Substitutions in an antibody Fv modeled against biotin carboxyl carrier protein

The target was the biotin carboxyl carrier protein of bacterial acetyl-CoA carboxylase. The site comprised an exposed loop and nearby strands.

Target sequence: MVGTYYGSASPNSDPFVVEGQEVKVGDTLCIIEAMKMMNQIESDKSGRISKILVENGNPVEFDQILFIIE

Starting Fv: VH: QVQLVQSGAEVKKPGASVKVSCKASGYTFAGYKINWVRQAPGQGLEWMGWILFYDRKANYAQKVQGRVTMTADTSTSTAYMDLRSLRSDDTAVYYCARFSYEITKYGSTFTAVWGQGTTVTVSS VL: DIVMTQTPLSLSVTPGQPASISCKSSQSLLYYIGLTLLYWYLQKPGQPPQLLIYEVSNRASGVPDRFSGSGSGTDFTLKISRVEAEDVGIYYCMQNQTLELTFGQGTKVEIK

All structures and binding effects were computed, not measured. Numbering is sequential along each chain; residues without a VH or VL label belong to the target.

(1) VH F99H, VL Y32W and VL L101T replaced residues packing against Asn12 and Ser13, a patch around Tyr6 and Ile31, and Asn12, respectively. This mutant was predicted to bind far less tightly. No reliable pose emerged; polar replacements may have disrupted packing around Asn12.

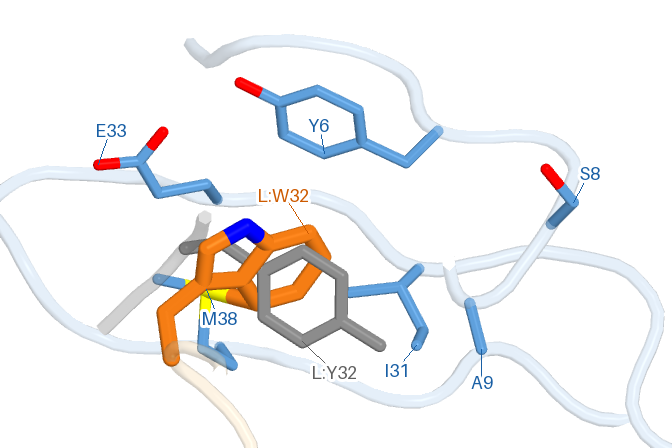
VL Y32W near Tyr6, Ile31 and Met38, with the old side chain gray, the new one orange and target residues blue. Dashes in these pictures mark polar contacts in a single prediction; a bond that most other predictions lack is treated as absent in the text.

(2) VH F29S and VL Y31N removed rings contacting Val18 to Gln21 and Tyr6 to Pro11, respectively, while VH Y32F altered a residue grazing Asp14. Predicted binding strength shrank. VH Ser29 made no stable contact, and VL Asn31 hydrogen-bonded to the Ala9 backbone, apparently a poor exchange for aromatic packing.

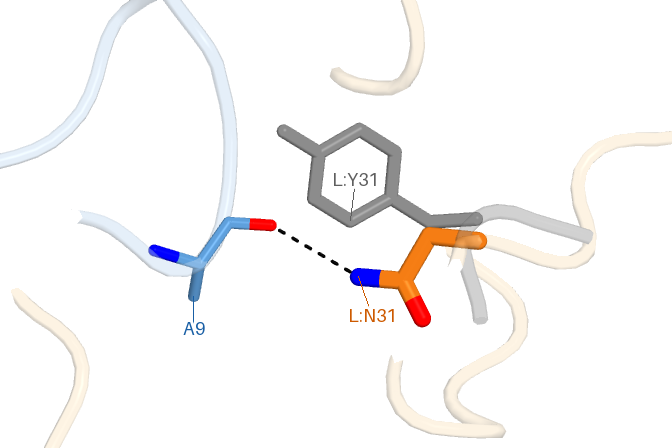
VL Y31N near Ala9, with the parent overlaid on the mutant pose.

(3) VH Y32D, VH Y101E and VL Y31S replaced tyrosines near Asp14, against Ala9 and Ser13, and against Tyr6 and Ala9 to Pro11. The modeled hold loosened greatly, leaving no dependable pose. Lost rings and added negative charge near Asp14 were plausible causes.

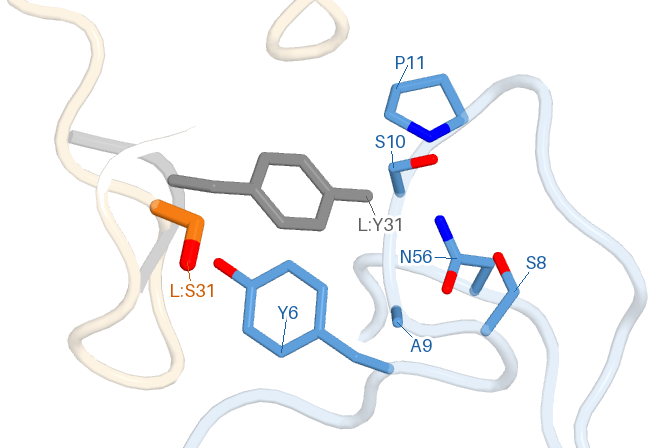
VL Y31S near Tyr6 and Ser8 to Pro11, overlaid on the parent pose.

(4) VH F29M changed the ring against Val18 to Gln21, VH R98Y the salt-bridge partner of Asp14, and VL L35W a residue skimming Ala9. The mutant was predicted to bind more loosely. VL Trp35 packed against Ala9, but VH Met29 only brushed Gln21. VH Tyr98 hydrogen-bonded to Asp14, perhaps an inadequate replacement for charge pairing.

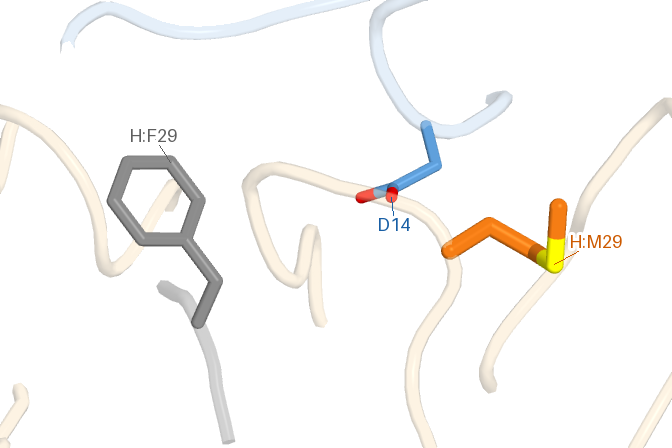
VH F29M, with Asp14 drawn and the parent overlaid on the mutant pose.

(5) VH K33F replaced a lysine hydrogen-bonding to the Pro11 and Ser13 backbone. VH S100N changed a marginal neighbor of Ser13 and Asp14, and VL Y31E the ring against Pro11. The computed result was a large loss relative to the parent sequence. The pose was uncertain, but phenylalanine could not have supplied the lysine's side-chain hydrogen bonds.

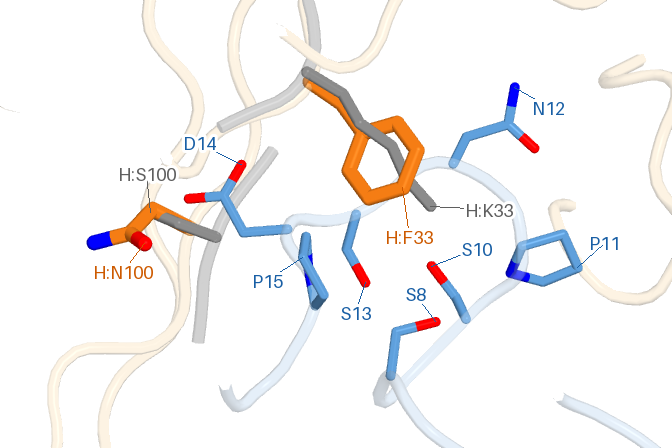
VH K33F and S100N near Pro11 to Pro15, overlaid on the parent pose.

(6) VH F29Y and VL Y32H exchanged rings contacting Val18 and Tyr6, respectively, and VL N96H replaced a hydrogen-bond partner of Ser10 and Asn12. Predicted affinity declined. Without a trustworthy pose, the cause remained unresolved.

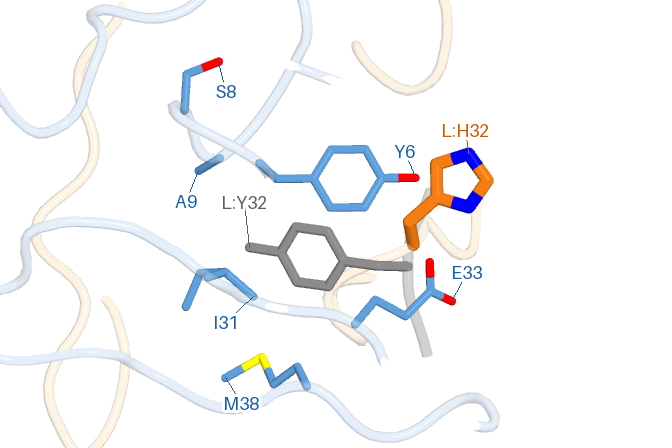
VL Y32H near Tyr6, Ile31, Glu33 and Met38.

(7) VH S100K and VL T98V altered residues lightly touching Ser13 and Asp14, and Pro11 and Asn12, respectively. VL N96D changed the partner of Ser10 and Asn12. The mutant was predicted to bind more tightly, and became the parent sequence. VH Lys100 packed against Asp14, possibly helped by opposite charge, while VL Asp96 retained hydrogen bonds to Ser10 and the Asn12 backbone. VL Val98 remained marginal, but VL Ile33 gained packing against Tyr6, Ala9 and Ile31. Individual contributions were not separable.

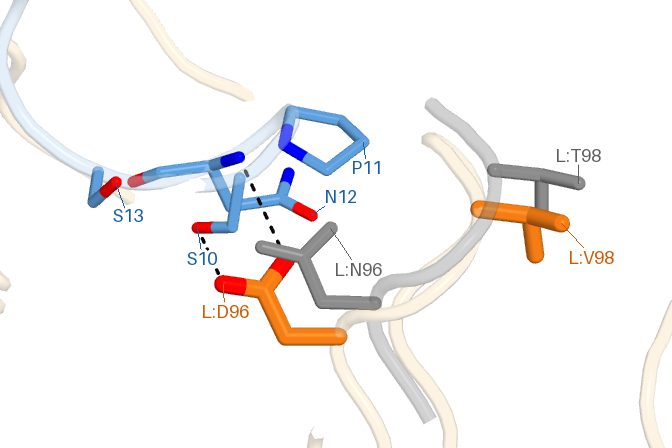
VL N96D and T98V beside Ser10 to Ser13.

(8) VH F99L, VL Y31S and VL D96S shortened residues contacting Asn12 to Asp14, Ala9 to Pro11, and Ser10 and Asn12, respectively. Modeled binding strength shrank sharply. All three replacements made little or no contact, suggesting that smaller side chains left the loop unsupported.

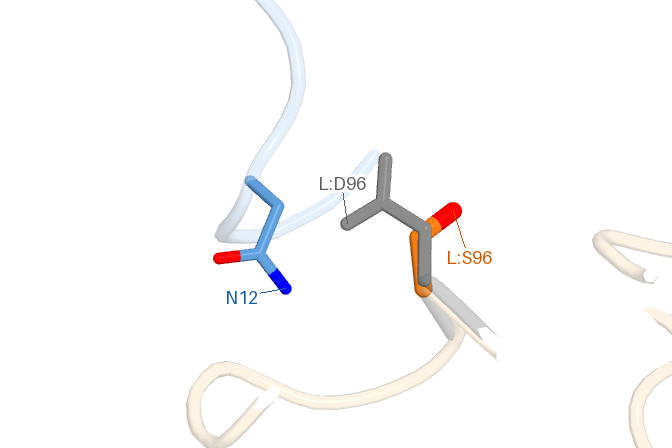
VL D96S near Asn12, with the parent overlaid on the mutant pose.

(9) VH N35Q lengthened a partner of the Asn12 backbone, while VH Y54R and VH F99L removed rings against Val18 and Glu19, and Asn12 and Ser13. The predicted hold loosened. VH Gln35 kept its hydrogen bond, and VH Arg54 bonded to the Glu19 backbone but lost Val18. VH Leu99 retained only the backbone bond to Asp14, so reduced packing was a likely cause.

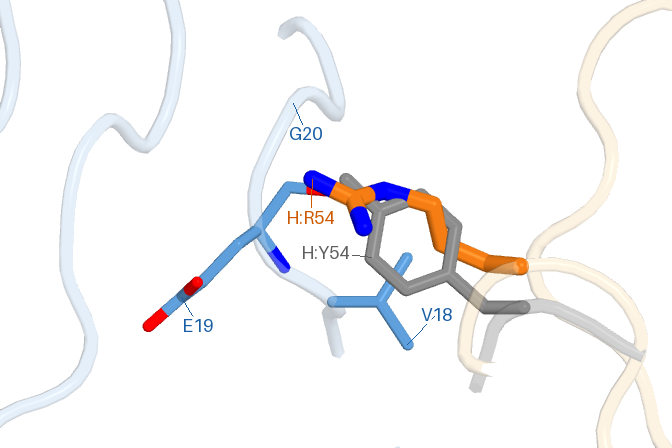
VH Y54R beside Val18, Glu19 and Gly20.

(10) VH F29I, VH I103T and VL L37F changed hydrophobic residues against Val18 to Gln21, Phe16, and Ser10, respectively. The mutant was expected to bind much more loosely. No convincing pose formed; threonine may have been too small and polar for Phe16.

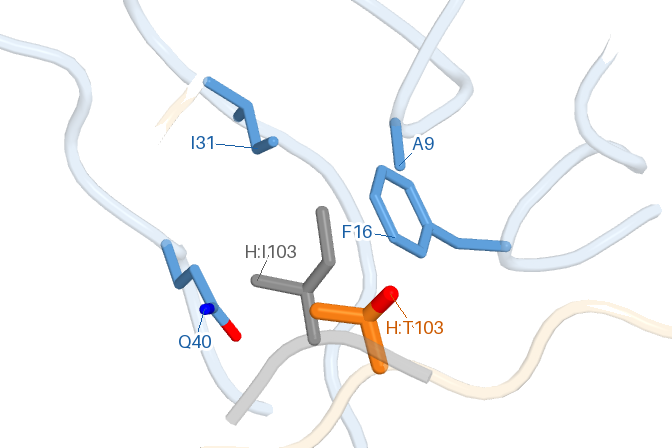
VH I103T near Ala9, Phe16, Ile31 and Gln40.

(11) VH L52H replaced the leucine against Pro15, while VH F99M and VL Y31M replaced the rings against Asn12 and Ser13, and Ala9 to Pro11. The prediction was a large loss relative to the parent sequence. The pose was unreliable; flexible methionines perhaps supported the loop less well than flat rings.

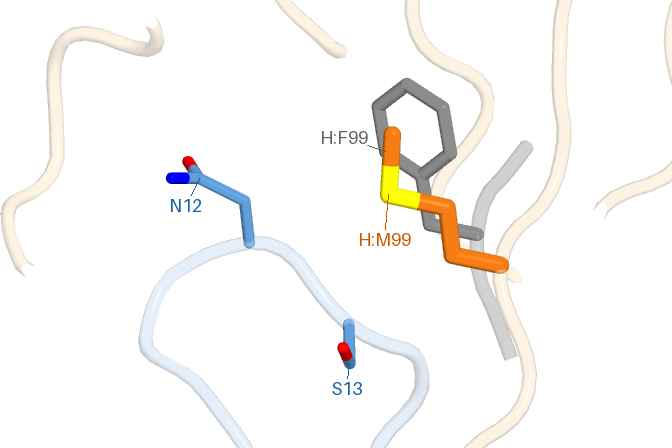
VH F99M beside Asn12 and Ser13.

(12) VH I103V trimmed the contact with Phe16, VL Y31M replaced the ring against Pro11, and VL D96Y changed the hydrogen-bond partner of Ser10 and Asn12. Computed affinity declined steeply, again without a credible pose. Besides the lost ring, a bulky VL Tyr96 may have crowded the loop.

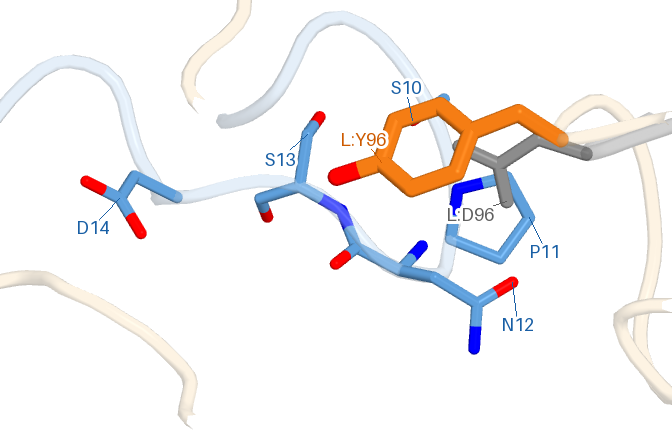
VL D96Y near Ser10 to Asp14, overlaid on the parent pose.

(13) VH G31A added a methyl group near Asp14, Pro15 and Val18. VH Y32L changed a residue grazing Asp14, and VL Y32P one that now packed only against Tyr6. The mutant was expected to bind more tightly, and became the parent sequence. VH Ala31 packed against Pro15 and Val18, plausibly filling a small nonpolar gap, although VH Phe29 lost Val18 and Gly20. VH Leu32 stayed marginal, and VL Pro32 kept the Tyr6 contact, perhaps stiffening its own loop.

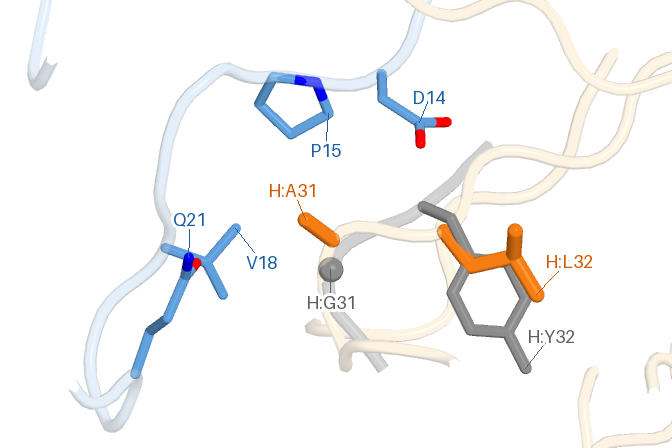
VH G31A and Y32L near Asp14, Pro15, Val18 and Gln21.

(14) VH K33N shortened the partner of the Pro11 and Ser13 backbone. VH Y54K and VL Y31I replaced rings against Val18 and Glu19, and Tyr6 and Ala9 to Pro11. Predicted binding strength shrank greatly. VH Asn33 kept only the backbone bond to Asp14, presumably lacking lysine's reach. VH Lys54 lost Glu19, and VL Ile31 merely brushed Ala9.

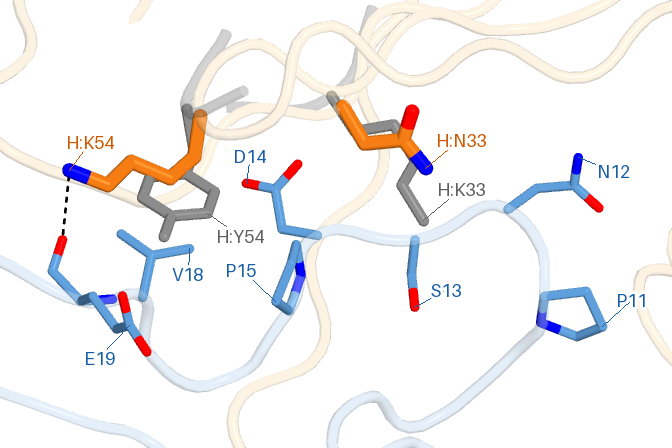
VH K33N and Y54K near Pro11 to Pro15, Val18 and Glu19.

(15) VH Y54Q changed the partner of Val18 and Glu19, VH F99Y the ring against Asn12 and Ser13, and VH K105R a residue skimming Gln40 and Glu42. The modeled hold was essentially unchanged, and the parent sequence was retained. VH Tyr99 preserved the ring's contacts. A salt bridge from VH Arg105 to Glu42 may have offset the loss of Glu19 by VH Gln54.

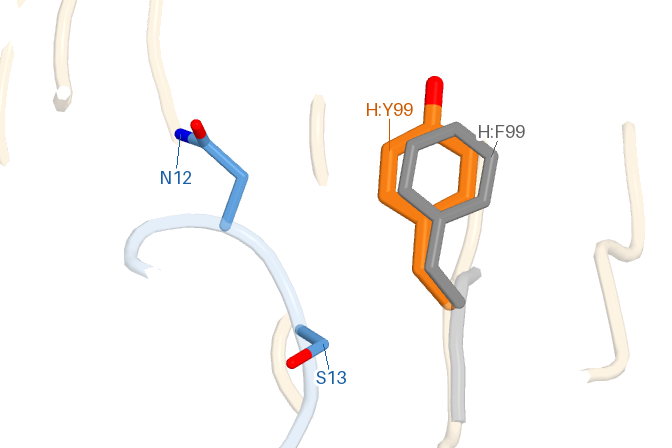
VH F99Y beside Asn12 and Ser13.

The best design was mutant 13, carrying VH G31A, Y32L and S100K with VL Y32P, N96D and T98V. It was predicted to bind far better than the starting Fv, with moderate confidence in its interface.

Final Fv: VH: QVQLVQSGAEVKKPGASVKVSCKASGYTFAALKINWVRQAPGQGLEWMGWILFYDRKANYAQKVQGRVTMTADTSTSTAYMDLRSLRSDDTAVYYCARFKYEITKYGSTFTAVWGQGTTVTVSS VL: DIVMTQTPLSLSVTPGQPASISCKSSQSLLYPIGLTLLYWYLQKPGQPPQLLIYEVSNRASGVPDRFSGSGSGTDFTLKISRVEAEDVGIYYCMQDQVLELTFGQGTKVEIK

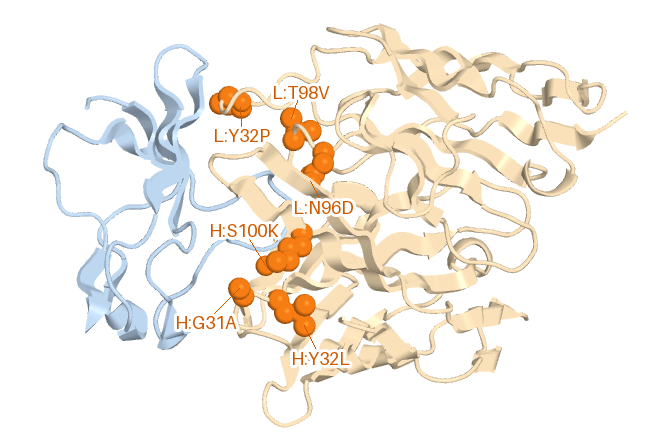
The final complex, with the target pale blue, the binder pale orange and substituted side chains as orange spheres.

Because substitutions came in groups, preferences at single positions remained inferences. The predictions favored enclosing the target's Ala9 to Pro15 loop with aromatic rings at VL 31 and VH 99, and hydrogen-bonding to it through a long lysine at VH 33 and a compact aspartate at VL 96. They also favored positive charge near Asp14 at VH 98 and possibly VH 100, and nonpolar packing from VH Ala31, Leu52 and Ile103 against Pro15, Val18 and Phe16. VL 32 needed no aromatic ring once the earlier gains were in place. Changes to avoid, by these predictions, included replacing VL Tyr31 or VH Lys33, losing the benzene ring at VH 99, and adding bulk at VL 96.